# Interface edits in a nanobody against an Orpheovirus hydrolase-like protein

Target, the hydrolase-like protein of Orpheovirus IHUMI-LCC2: MADRRLITDETDLHDINIVVVVKDVNKLEEDGFTIDRKIAGSIVCQPPKGYTRKHLVQDDNIIRYQTPTYINKN

Starting nanobody (VHH): QVQLVEYGGGSVQAGGYLRLSCVASGSTSGIFAMGWYRQAPGKERELVASISLLGLTDYADSVKGRFTISRDNAKNTVYLQMNSLKPEDTAVYYCAAEVLLGRVTTYWGQGTQVTVSS

The site consisted mainly of β-strands and their adjoining loops. Target V19, V21, I39 and V44 formed a hydrophobic surface, accompanied by charged D15, R37 and R64, polar N17 and Q66, and a short loop at A40 and G41. All three complementarity-determining regions (CDRs) of the starting nanobody touched the site. Residues are numbered sequentially along each chain, without an antibody numbering scheme.

All structures and changes in binding were computed, and none was checked by experiment. Each design was made from and compared with the best one so far, called the working design. Edited residues always belong to the nanobody.

## 1. F32→L/L56→Y

F32 in CDR1 rested on target V19, I39 and V44, while L56 in CDR2 lay against target G41. The double edit ranked far lower and was dropped. The nanobody could no longer be placed reliably. A smaller side chain at 32 may have underfilled the hydrophobic surface, but this design did not separate the two edits.

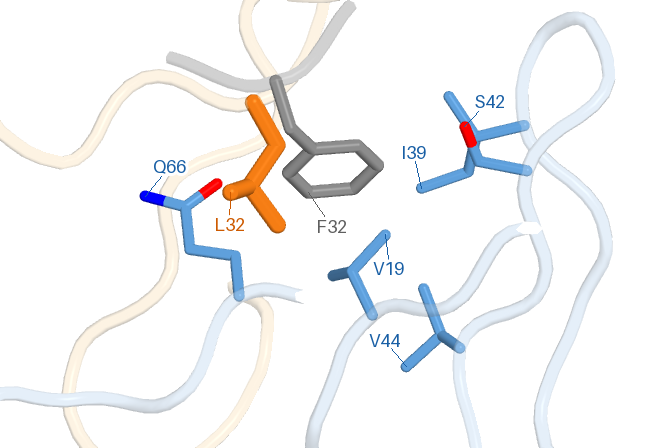
F32→L beside target V19, I39, S42, V44 and Q66, with the old side chain gray, the new one orange and target residues blue. The close-ups each come from a single predicted structure, whose polar contacts are dashed; some don't hold up in repeat predictions, and the text doesn't count them.

## 2. D58→Y

D58 in CDR2 only grazed target A40. Predicted binding was greatly reduced with tyrosine, so aspartate stayed. No dependable pose emerged, and the slight original contact did not explain so large a loss. Added bulk or the missing negative charge may have contributed.

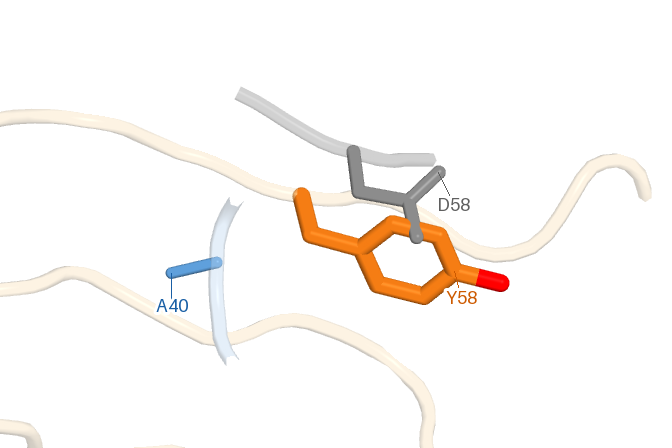
D58→Y beside target A40.

## 3. G102→R

G102 in CDR3 made marginal contact with target N17, P68 and Y70. The arginine variant ranked far higher and became the working design. R102 formed a salt bridge with target D15, hydrogen-bonded to its backbone and lay against target I16 and I71. It also made a backbone-to-backbone hydrogen bond with target N17. The long, positive side chain probably reached an acidic group and nonpolar surface unavailable to glycine, outweighing the lost contact between nanobody F32 and target V44.

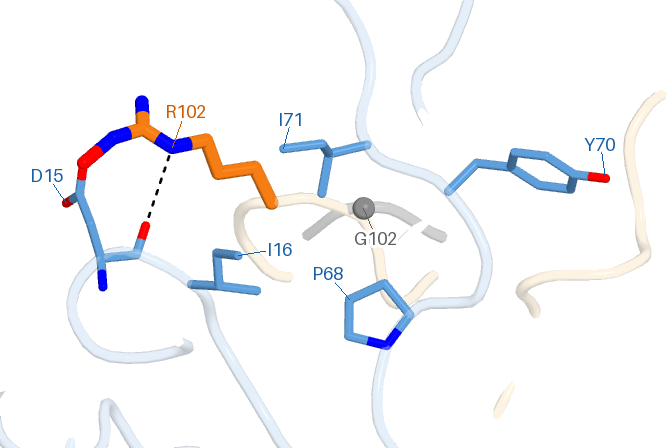
G102→R with target D15, I16, P68, Y70 and I71.

## 4. D58→E

D58 sat at the fringe of the interface, just reaching target A40. Lengthening it to glutamate left predicted binding essentially unchanged, and the edit was not kept. E58 gained a hydrogen bond to the backbone of target A40, perhaps offset by the cost of ordering a more flexible side chain. The position appeared to tolerate another acid more readily than an aromatic ring.

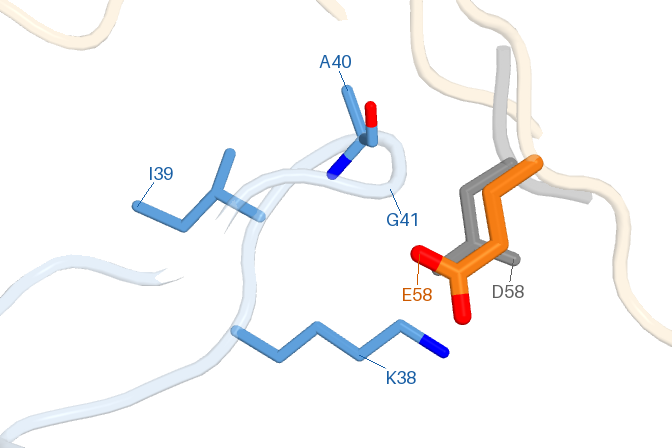
D58→E with target K38, I39, A40 and G41.

## 5. L100→D

L100 in CDR3 nestled among target N17, V19, Q66, T67 and P68. Aspartate was predicted to weaken binding sharply and was discarded. The resulting pose was too uncertain to assign contacts. The edit probably removed nonpolar packing while putting a charge where it would have to shed water without a positive partner.

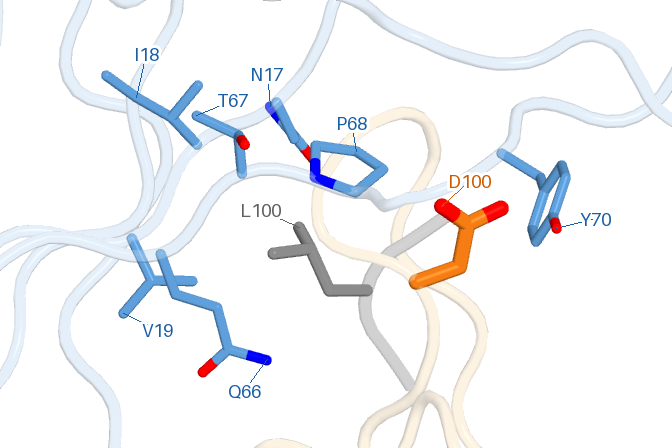
L100→D laid onto the earlier design's pose, with target N17, V19, Q66, T67 and P68.

## 6. L101→K/R102→E

In CDR3, L101 brushed target N17 and P68, while R102 engaged target D15, I16, N17 and I71. This design ranked lower and was set aside. K101 remained as peripheral as leucine. E102 kept the backbone bond to target N17 and touched target I16, I71 and N72, but lost the salt bridge and hydrogen bond to D15. Charge reversal near that aspartate was a plausible cause, although a contribution from lysine could not be excluded.

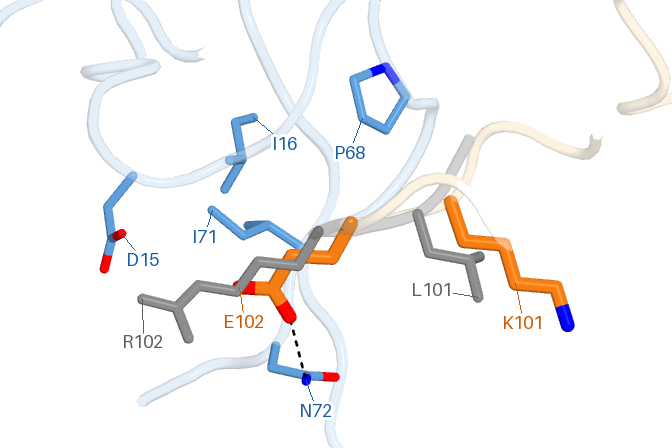
L101→K/R102→E with target D15, I16, P68, I71 and N72.

## 7. T57→N

T57 in CDR2 made only glancing contact with target A40. With asparagine the design ranked about the same, and threonine was retained. N57 had no persistent target contact, suggesting that neither side chain contributed much to the interface.

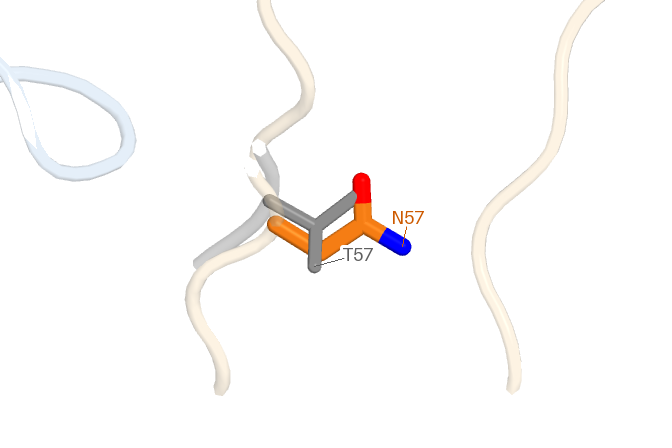
T57→N, with no target residue near enough to be drawn.

## 8. L101→S

L101 lay loosely beside target N17 and P68. Serine improved predicted binding and was carried forward. S101 only skimmed target I16, N17, P68, Y70, I71 and N72, while nanobody F32 regained its contact with target V44. The light local contacts did not explain the gain by themselves. Replacing a poorly packed leucine with a small polar residue may have let CDR3 settle more comfortably.

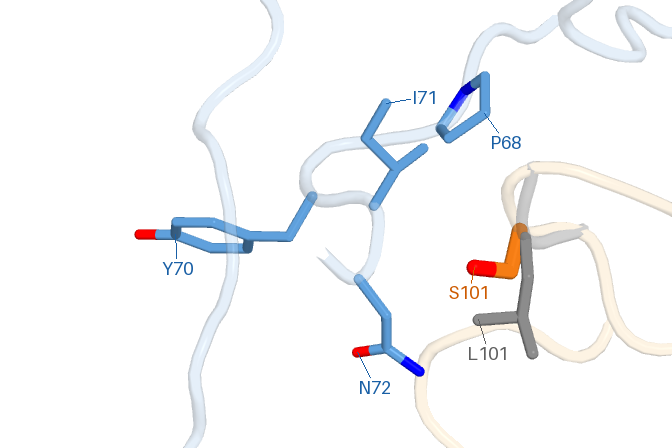
L101→S with target P68, Y70, I71 and N72.

## 9. E98→L/R103→L

In CDR3, E98 formed a salt bridge with target R37 and leaned on target I39. R103 lay against target D15, forming a salt bridge and a hydrogen bond to its backbone. The two leucines reduced predicted binding and were not kept. L98 still touched target I39, and L103 met target N17, but both salt bridges were gone. New packing of nanobody S50 on target I39 and nanobody V104 on target R37 apparently did not compensate. Neither edit could be singled out.

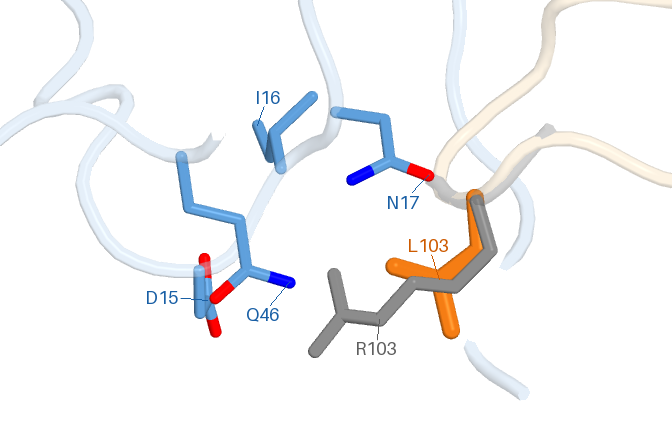
R103→L with target D15, I16, N17 and Q46.

## 10. E98→R

E98 paired with target R37 and rested against target I39. Reversing its charge gave a design that ranked far lower and was rejected. R98 still reached I39 but brought a positive charge close to R37. Nanobody V104 lost its backbone hydrogen bond and packing with target N17, and nanobody S50 lost its packing on target A40, although L100 gained contact with target I18. Repulsion probably disturbed the interface beyond the edited position.

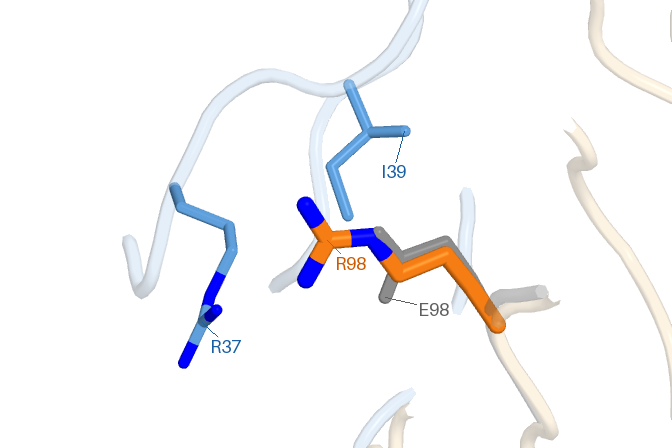
E98→R with target R37 and I39.

## 11. S52→D/L54→F

In CDR2, S52 scarcely reached target A40, and L54 lay against target R64. Together the edits were predicted to strengthen binding, and both entered the working design. D52 fitted against target A40 and S42, hydrogen-bonding to the backbone of G41 and S42 and to the S42 side chain. F54 spread across target V21, R64 and Y65. Nanobody L53 gained packing on target Q66, while S50 lost packing on target A40.

A short carboxylate is well suited to accepting hydrogen bonds from a loop, and an aromatic ring covers more surface than leucine. Either or both could have produced the gain.

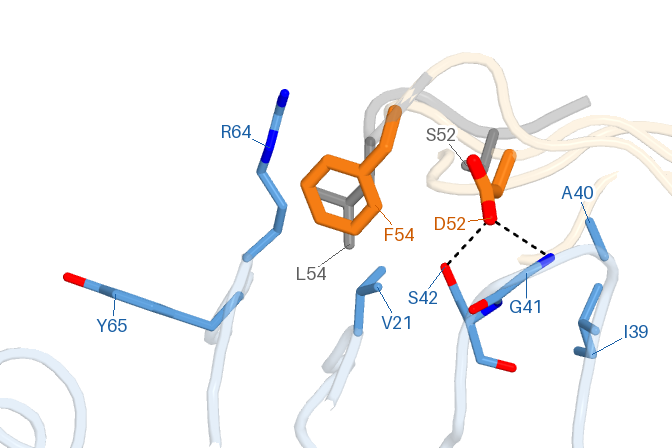
S52→D/L54→F with target V21, A40, G41, S42, R64 and Y65.

## 12. L56→Y

L56 now rested on target V21 and G41. Predicted binding was about the same with tyrosine, so leucine stayed. Y56 touched the same residues. Nanobody F32 gained contact with target S42, but S50 lost its hydrogen bond to target A40 and L53 its contact with target Q66. This tolerance pointed toward F32→L as the liability in design 1, although the surrounding sequence had since changed.

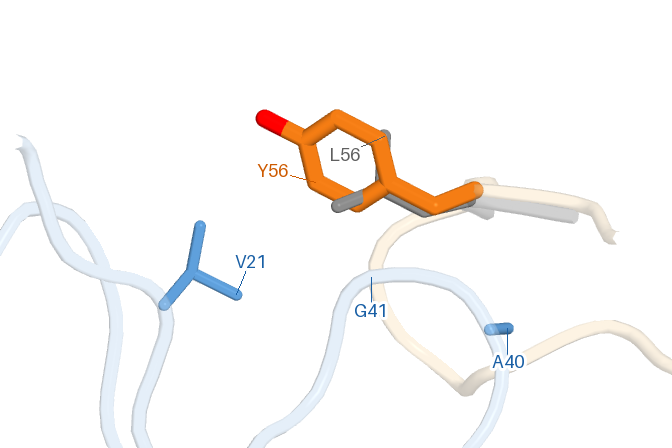
L56→Y with target V21, A40 and G41.

## 13. E98→I

E98 still combined a salt bridge to target R37 with packing on target I39. The isoleucine variant ranked lower and was dropped. I98 preserved the packing but not the bridge. Nanobody V104 lost its backbone hydrogen bond to target N17, while L100 gained contact with target I18. With designs 9 and 10, this suggested that charge mattered at 98, where removing it was costly and reversing it more so.

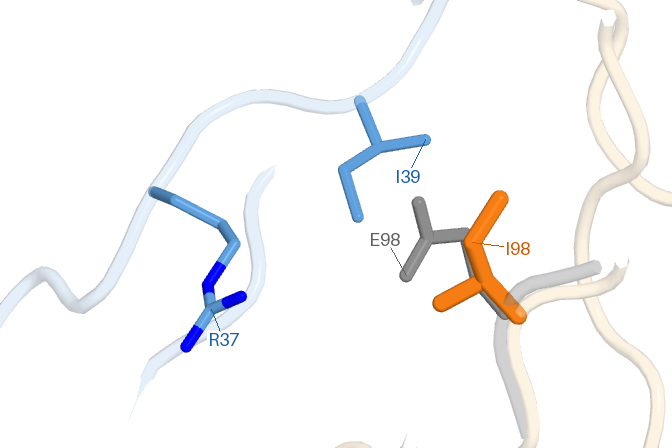
E98→I with target R37 and I39.

## 14. D52→E/L100→Q

D52 held target A40, G41 and S42 through packing and hydrogen bonds, and L100 sat among target N17, V19, Q66, T67 and P68. Predicted binding fell steeply, and neither edit was kept. No trustworthy pose was obtained. Glutamate may have been too long for the loop's hydrogen bonds, or glutamine too polar for leucine's niche, but the effects were not separable.

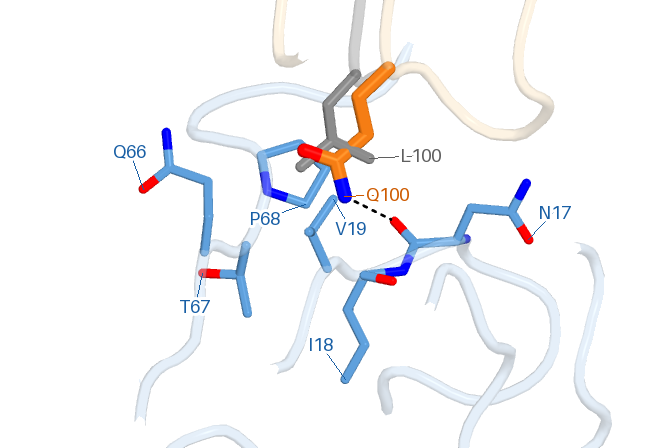
L100→Q with target N17, I18, V19, Q66, T67 and P68.

## 15. F32→L/L100→Y

F32 covered target V19, I39 and V44, while L100 contacted target N17, V19 and the stretch from Q66 to P68. This combination ranked far lower and was discarded. L32 no longer reached target V44, and Y100 retained only target N17 and P68.

Elsewhere, nanobody A33 and L53 gained packing on target I39 and V19, respectively, and V104 gained a backbone hydrogen bond to target R37. Nanobody S50 and R102 lost their hydrogen bonds to target A40 and N17, and D52 its packing on target S42. Reshaping the two side chains probably shifted the whole fit, though neither edit could be blamed alone.

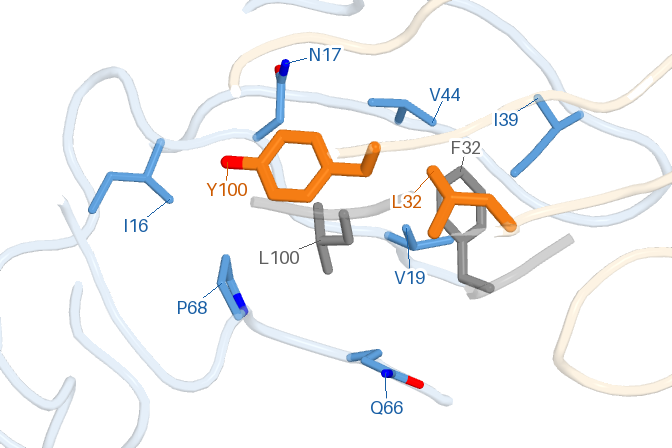
F32→L/L100→Y with target N17, V19, I39, V44, Q66 and P68.

## 16. S50→E

S50 in CDR2 hydrogen-bonded to the backbone of target A40. Glutamate made no appreciable difference to predicted binding and was not adopted. E50 kept that bond and added packing on target I39 and A40, while nanobody D58 lost its packing on A40. The gains and losses may have cancelled.

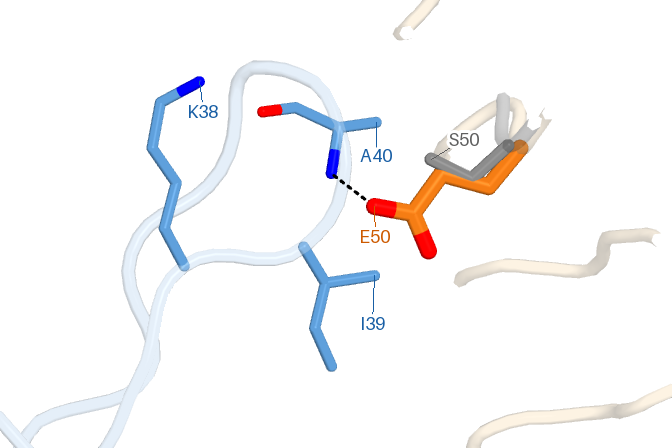
S50→E with target K38, I39 and A40.

## The final design and the target's preferences

Design 11 was the best overall. It carried S52→D/L54→F/L101→S/G102→R, ranked far higher than the starting nanobody and had a confidently predicted interface.

Final nanobody: QVQLVEYGGGSVQAGGYLRLSCVASGSTSGIFAMGWYRQAPGKERELVASIDLFGLTDYADSVKGRFTISRDNAKNTVYLQMNSLKPEDTAVYYCAAEVLSRRVTTYWGQGTQVTVSS

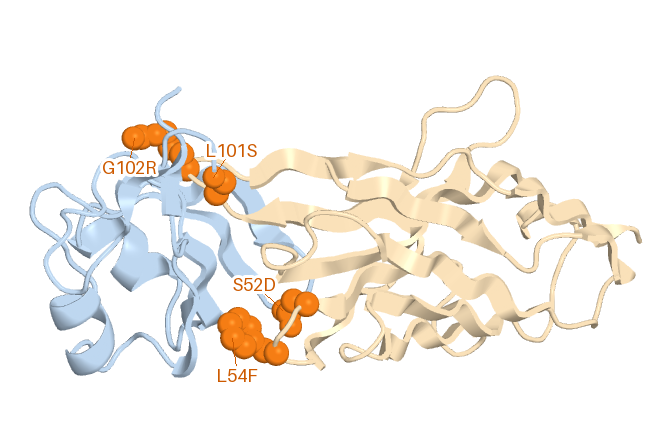
The final complex, with the target pale blue, the nanobody pale orange and side chains that differ from the start as orange spheres.

The predictions favored a closely fitted hydrophobic center, with nanobody F32 on target V19, I39 and V44, and nanobody L100 among target N17, V19 and Q66 to P68. Around it they favored complementary charges: an acid at 98 facing target R37, and arginines at 102 and 103 near target D15. In the final model R103 held the D15 salt bridge, while R102 touched target I71 and, like V104, bonded through its backbone to target N17. A small polar serine was preferred at 101. In CDR2, the favored pairing was a short acid at 52 for target G41 and S42 with an aromatic ring at 54 for target V21, R64 and Y65.

The predictions argued against nonpolar or positive residues at 98, aspartate at 100 and tyrosine at 58. Paired edits also cast doubt on shrinking F32, lengthening D52, placing glutamine or tyrosine at 100, and removing positive charge at 102 or 103. The edits tried at 50, 56 and 57, and glutamate at 58, offered no predicted advantage, even where they added contacts.